# Tuning a nanobody against ribosomal protein eL30

The target is large ribosomal subunit protein eL30 from a Candidatus Bathyarchaeota archaeon.

Target sequence: MSTVEISRSILNAVRTGRVYIGSKSTLKSVMFRRVRLVILAENTPKDLADSISYYCKLAGIPIYIYKGSSIELGRVCGKPFPVSALGIRDPGDSNILELVSMELG

Starting nanobody, numbered sequentially rather than by an antibody scheme: QVQLAESGGGLVQPGGSLRLSCSASGGSVVPFEMGWYRQAPGKQRELVASIEMFGSGKTNYADSVKGRFTISRDNVEKRVYLEMNNLKPEDTAVYYCNARVASIDYWGQGTQVTVSS

Predicted structure:
């Protein structure tokens, strides 16, 4: 799965679906099992990544690592600020869940 | 798709040591937990050791291997190692690397460990 392909899908999910953007919002969404997928930047702080991983493990929610920094992931989301984490509740018109499912096999 | 590559099995005498290695590759979806299961002929596959791939790396060991086996990880390379010491004939089995990604278990092909005089 190419970075271009996943990036386009993330933006489409943000535009047409239900997506929690940012560290605090994403962590809460996982704790309350509101999301079906979490995406982290490569440079997501360890303590945040560990907290998200704990709750994702309990809920069976996959974590996808976007191959880029939080600055790049923010740009992918169409945001003027860095994004370390986002949570997908509803993919909308995007194929983001299908792309990740293909990687899972 | 996540792929697991195992190495380090073989034939050793009782009391000997082996070190198993497993790497996870192929994809950007992270494993929450990795570890080792084993299956002897005529027996069910059983957990040997597991380690969380996040946080402090909480470990879990089968009672039969506590004090003799040590699991460790390399999060950067997404590898786990099983150091097996003071091996006994009853440790003879095919050892399978396992990775849990979300709710899905992935398995390696298995590596034979044989402890015999």

Every structure and every effect on binding here is a computational prediction, not a measurement.

## CDR2 and the helix it faces

What does F54L do to the starting design, our first reference? The binder's Phe54 rests against target helix residues Ser53, Tyr54 and Lys57. Predicted affinity falls sharply. Leucine keeps Ser53 and reaches the target's Ile63 but leaves Tyr54 and Lys57, suggesting that a flat ring covers this surface better.

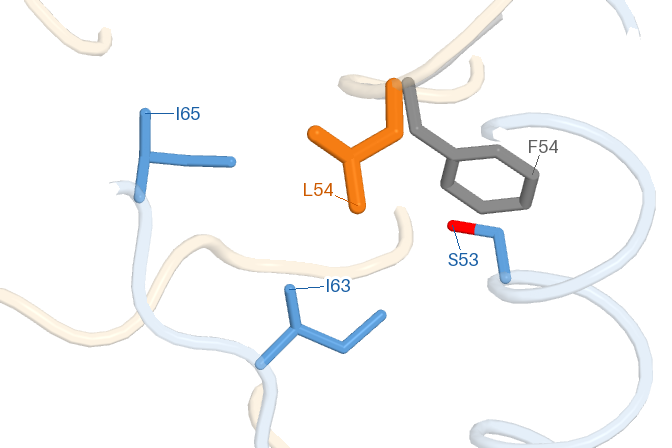
F54L near target Ser53, Ile63 and Ile65, with the old binder overlaid on the new pose (old side chain gray, new orange, target blue). Only one of the repeated predictions is pictured each time, with dashes for its possible hydrogen bonds; the description keeps to bonds found in a majority of the models.

How about F54W together with Y106E? In CDR3, Tyr106 touches the target's Leu104 and hydrogen-bonds to its backbone. Predicted affinity drops steeply. No reliable pose emerges, so neither the larger ring nor the new charge can be singled out.

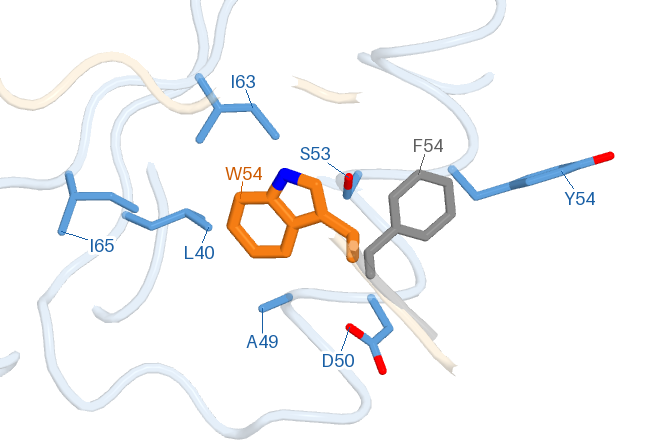
F54W near target Asp50, Ser53 and Tyr54.

What happens with G27Y and G55A? The binder's Gly27 grazes target Glu103, while Gly55 makes a backbone hydrogen bond to target Asp50. The result is a large fall in predicted affinity. Ala55 keeps that bond and Tyr27 gains little, while the binder's Gln1, Val30 and Phe54 lose contacts. The pair may shift both loops.

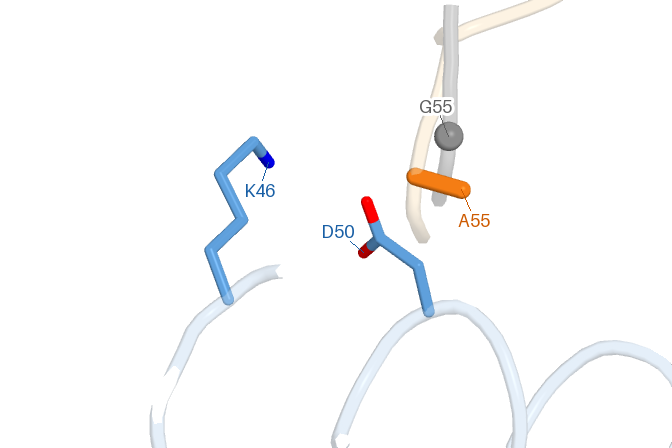
G55A beside target Lys46 and Asp50.

## CDR1 along the target's strand

What does V29L change? The binder's Val29 touches target Leu104 and hydrogen-bonds through its backbone to Glu103. Predicted affinity rises, and this becomes the reference. Leucine adds contacts with the target's Tyr64, Val100 and Glu103, probably because its longer reach fills a largely hydrophobic patch between strand and helix.

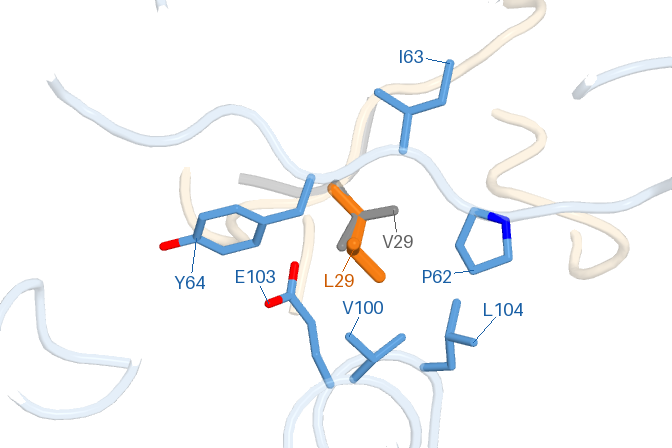
V29L among target Tyr64, Val100, Glu103 and Leu104.

What about L29F with E52D? Leu29 occupies that patch, and the binder's Glu52 forms a salt bridge with target Lys57. This round lowers predicted affinity. Phe29 extends to the target's Pro62 but loses the backbone bond to Glu103. Asp52 keeps its salt bridge, while the binder's Glu33 loses its own to Lys57. Either mutation could be responsible.

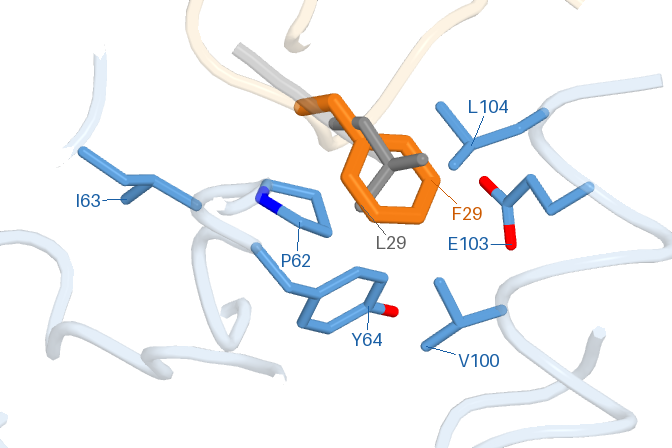
L29F among target Pro62, Tyr64, Val100 and Leu104.

How does F54L fare with Leu29 in place? Phe54 still covers the target's Ser53, Tyr54 and Lys57. Predicted affinity falls a long way. Leucine again turns toward target Ile63, and the binder's Glu52 trades its salt bridge for a spot near the like-charged target Asp50. The ring may help hold CDR2 in position.

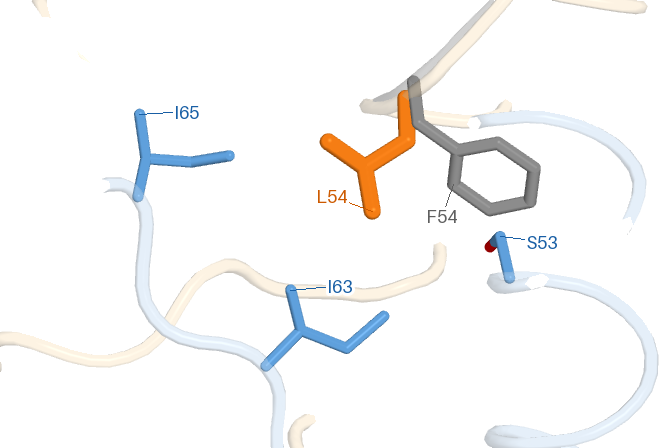
F54L near target Ser53, Ile63 and Ile65, with the old binder overlaid on the new pose.

And if V30F accompanies F54L? The binder's Val30 touches target Ile63 and Ile65 and pairs backbones with Ile63. Predicted affinity ends up far below the reference. Phe30 keeps the backbone bond but no longer nestles against Ile63, and Leu54 behaves as before. F54L alone could account for the loss.

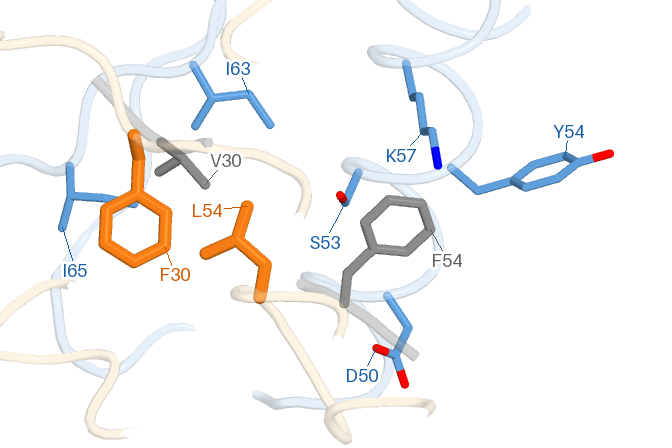
F54L and V30F facing target Ser53, Tyr54, Lys57, Ile63 and Ile65.

## CDR3 and the neighbouring loops

What comes of P31I plus A102G? The binder's Pro31 has no lasting target contact, and Ala102 sits against target Pro62. Predicted affinity rises, so both mutations enter the reference. Ile31 also makes no lasting contact, Gly102 only skims target Gly60, Ile61 and Pro62, and the binder's Gln1 regains a backbone bond to Glu103 as Leu29 loses one. The contacts do not explain the gain, though freer loops might settle more easily.

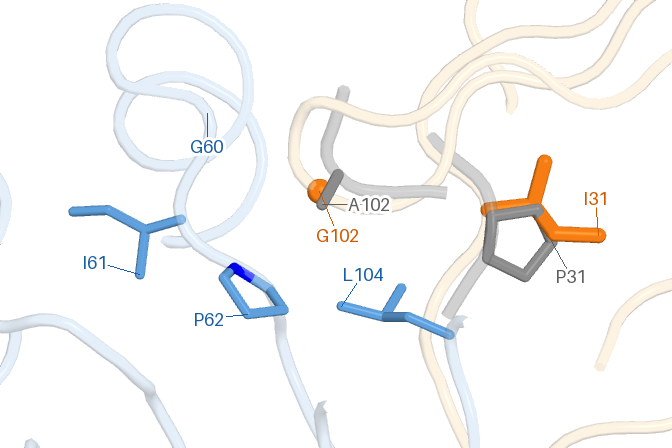
A102G and P31I, shown with target Gly60, Ile61, Pro62 and Leu104.

Next, what do F54D and S103T do? Phe54 lies on the target helix, and the binder's Ser103 touches target Gly60. A steep fall in predicted affinity follows. Thr103 keeps its contact. Asp54 forms a salt bridge with target Lys57, but the ring's packing and Glu33's bridge vanish. Charge is probably a poor substitute here, although the mutations are not separated.

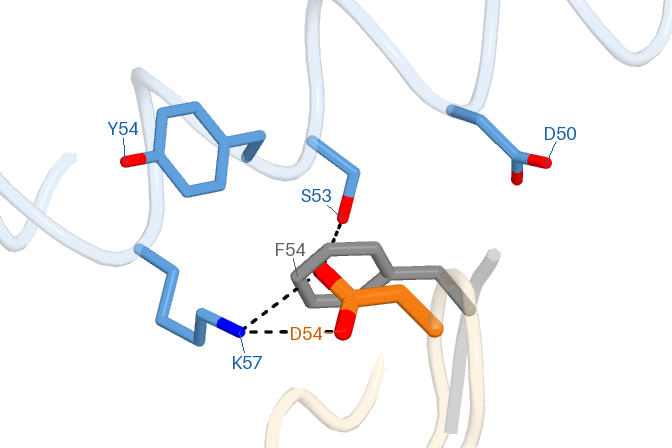
F54D near target Asp50, Ser53, Tyr54 and Lys57.

## The rim and centre of the CDR1 and CDR2 contacts

What happens with S28H and G55Y? The binder's Ser28 touches target Tyr64 and makes backbone bonds to Ile65 and Glu103, while Gly55 bonds to Asp50. Predicted affinity holds about level, and the reference stands. His28 adds contacts with target Lys67 and Glu103, and Tyr55 with Asp50, Ser51 and Tyr54. Small losses at the binder's Leu29, Phe32 and Val101 may offset them.

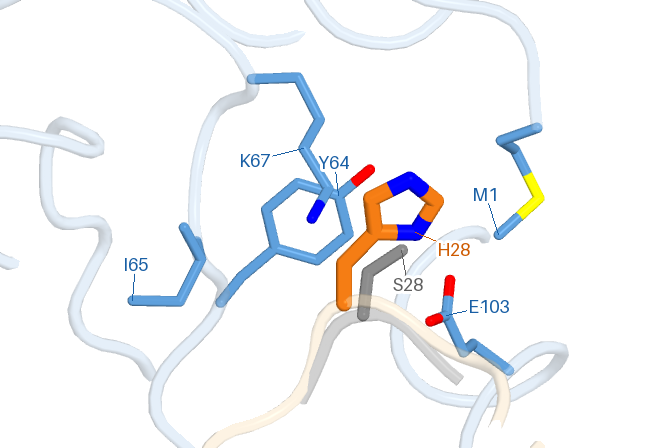
S28H near target Tyr64, Ile65, Lys67 and Glu103.

How do L29I and G102R fare? Leu29 fills its hydrophobic patch, and Gly102 skims the target loop around Ile61. Predicted affinity plunges. With no trustworthy pose, the cause is open: isoleucine branches close to the backbone, and arginine may need more room than is available.

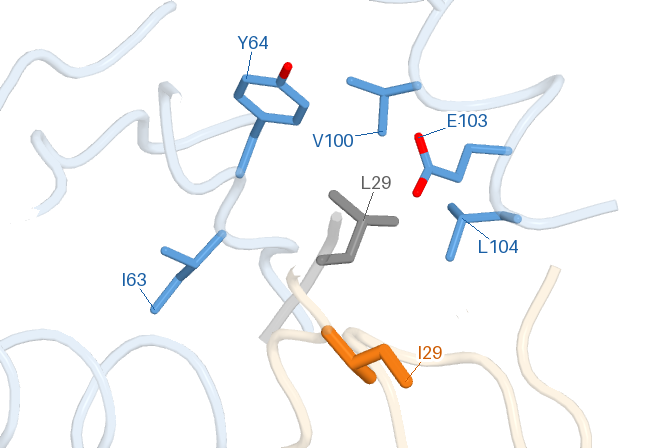
L29I overlaid on the earlier design's pose, near target Tyr64, Val100 and Leu104.

What does S28A do alone? Ser28 lies against target Tyr64 and bonds through its backbone. Predicted affinity barely moves. Alanine keeps the Tyr64 contact and the bond to Glu103, though not the one to Ile65, so the serine hydroxyl seems dispensable.

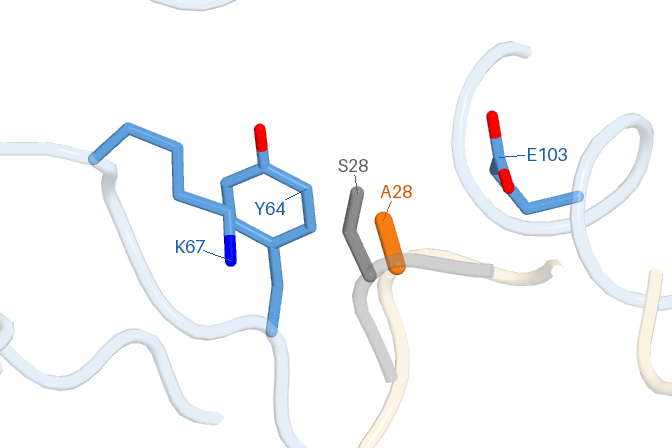
S28A beside target Tyr64, Lys67 and Glu103.

What about E33D with G55N? The binder's Glu33 lies along target Lys57 and forms a salt bridge with it, while Gly55 bonds to Asp50. Predicted affinity falls heavily. No dependable pose is found, but the shorter aspartate may struggle to reach the lysine.

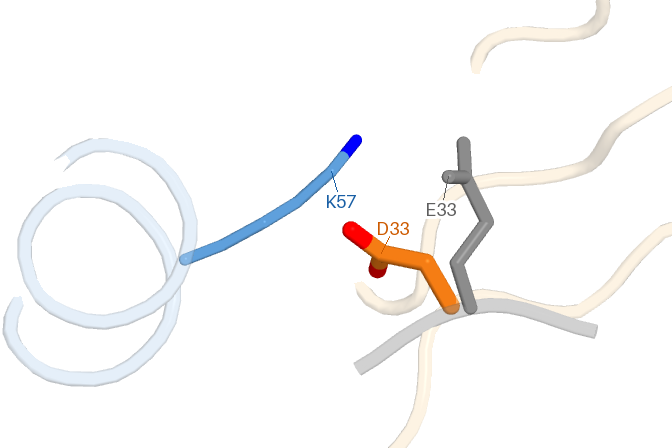
E33D overlaid on the earlier design's pose, beside target Lys57.

What follows from L29G and V101A? The binder's Leu29 and Val101 both touch target Leu104, with Leu29 also covering Tyr64, Val100 and Glu103. The fall in predicted affinity is large. Gly29 only brushes the surface and Ala101 loses steady contact, which likely leaves the hydrophobic patch unfilled.

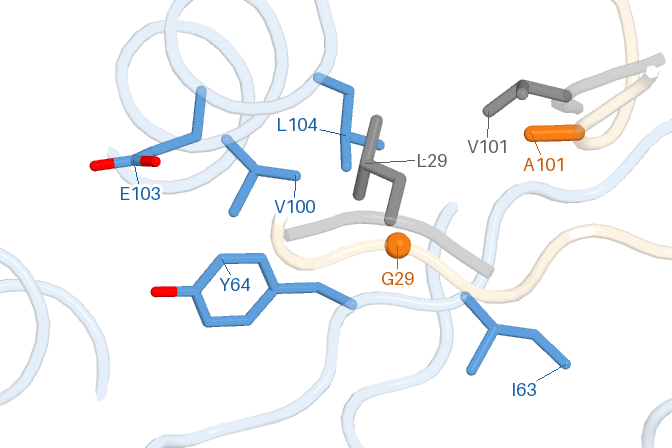
L29G and V101A facing target Tyr64, Val100 and Leu104.

What does G55N do by itself? Gly55 offers target Asp50 just a backbone bond. Predicted affinity is essentially unchanged. Asparagine keeps the bond and rests against Asp50. That tolerance points to E33D as the likelier cause of the loss when the two are combined.

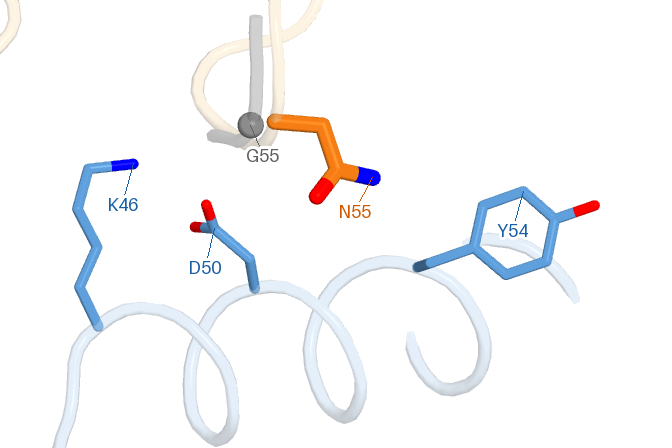
G55N near target Lys46, Asp50 and Tyr54.

How does F54Y compare? Phe54 spans the target's Ser53, Tyr54 and Lys57. Predicted affinity stays about the same. Tyrosine touches the same residues, suggesting that the ring does the work and the hydroxyl adds little.

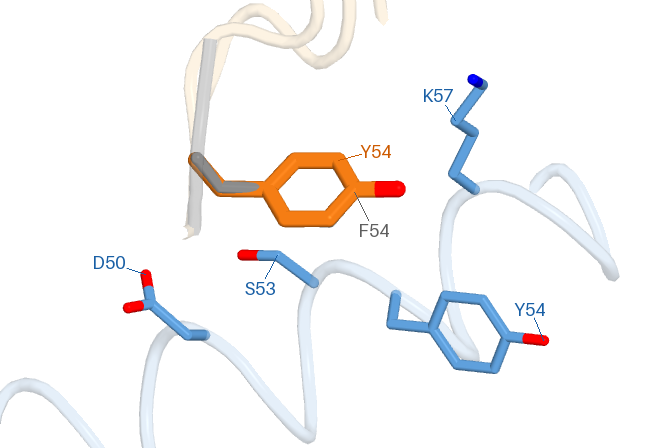
F54Y against target Ser53, Tyr54 and Lys57.

What do L29V and V30Y do together? Leu29 spans its patch, and Val30 sits on target Ile63 and Ile65. Predicted affinity falls. Tyr30 preserves valine's contacts, but Val29 touches only target Leu104. Undoing V29L is the likely cost, leaving the effect of Tyr30 uncertain.

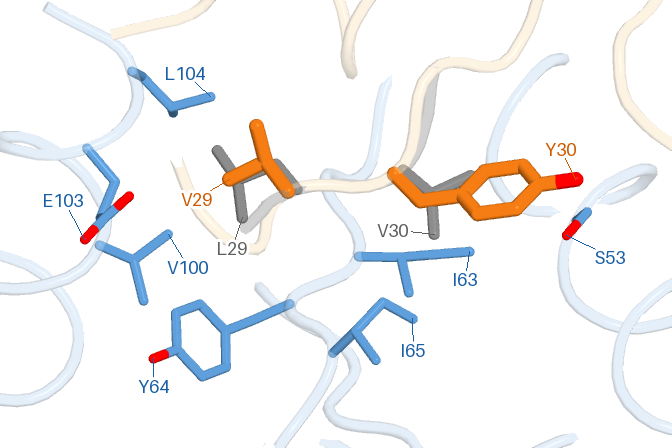
L29V and V30Y near target Ile63, Tyr64, Ile65 and Leu104.

## The whole interface

The best design carries V29L, P31I and A102G. Its modelled interface is confident, and its predicted affinity is far above that of the start.

Final sequence: QVQLAESGGGLVQPGGSLRLSCSASGGSLVIFEMGWYRQAPGKQRELVASIEMFGSGKTNYADSVKGRFTISRDNVEKRVYLEMNNLKPEDTAVYYCNARVGSIDYWGQGTQVTVSS

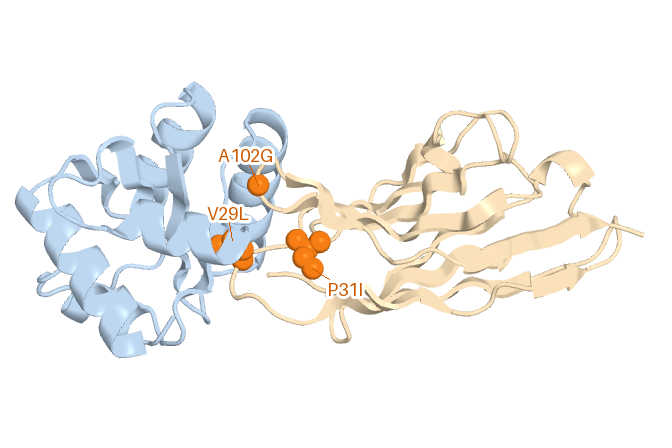
The final complex, with the target pale blue, the binder pale orange and the changed side chains as orange spheres.

The predictions favor leucine at binder position 29, filling the patch around target Tyr64, Val100 and Leu104, with Val101 alongside and Val30 pairing backbones with target Ile63. On the target helix, they favor phenylalanine or tyrosine at binder position 54, beside Phe32, with Glu33 and Glu52 reaching target Lys57. Ile31 and Gly102 are favored as a pair, while binder positions 28 and 55 tolerate several side chains.

The clearest things to avoid are leucine at position 54 and shrinking Leu29. Shortening the glutamates, placing aspartate or tryptophan at 54, or putting arginine at 102 also looks risky, though each appears only alongside another mutation.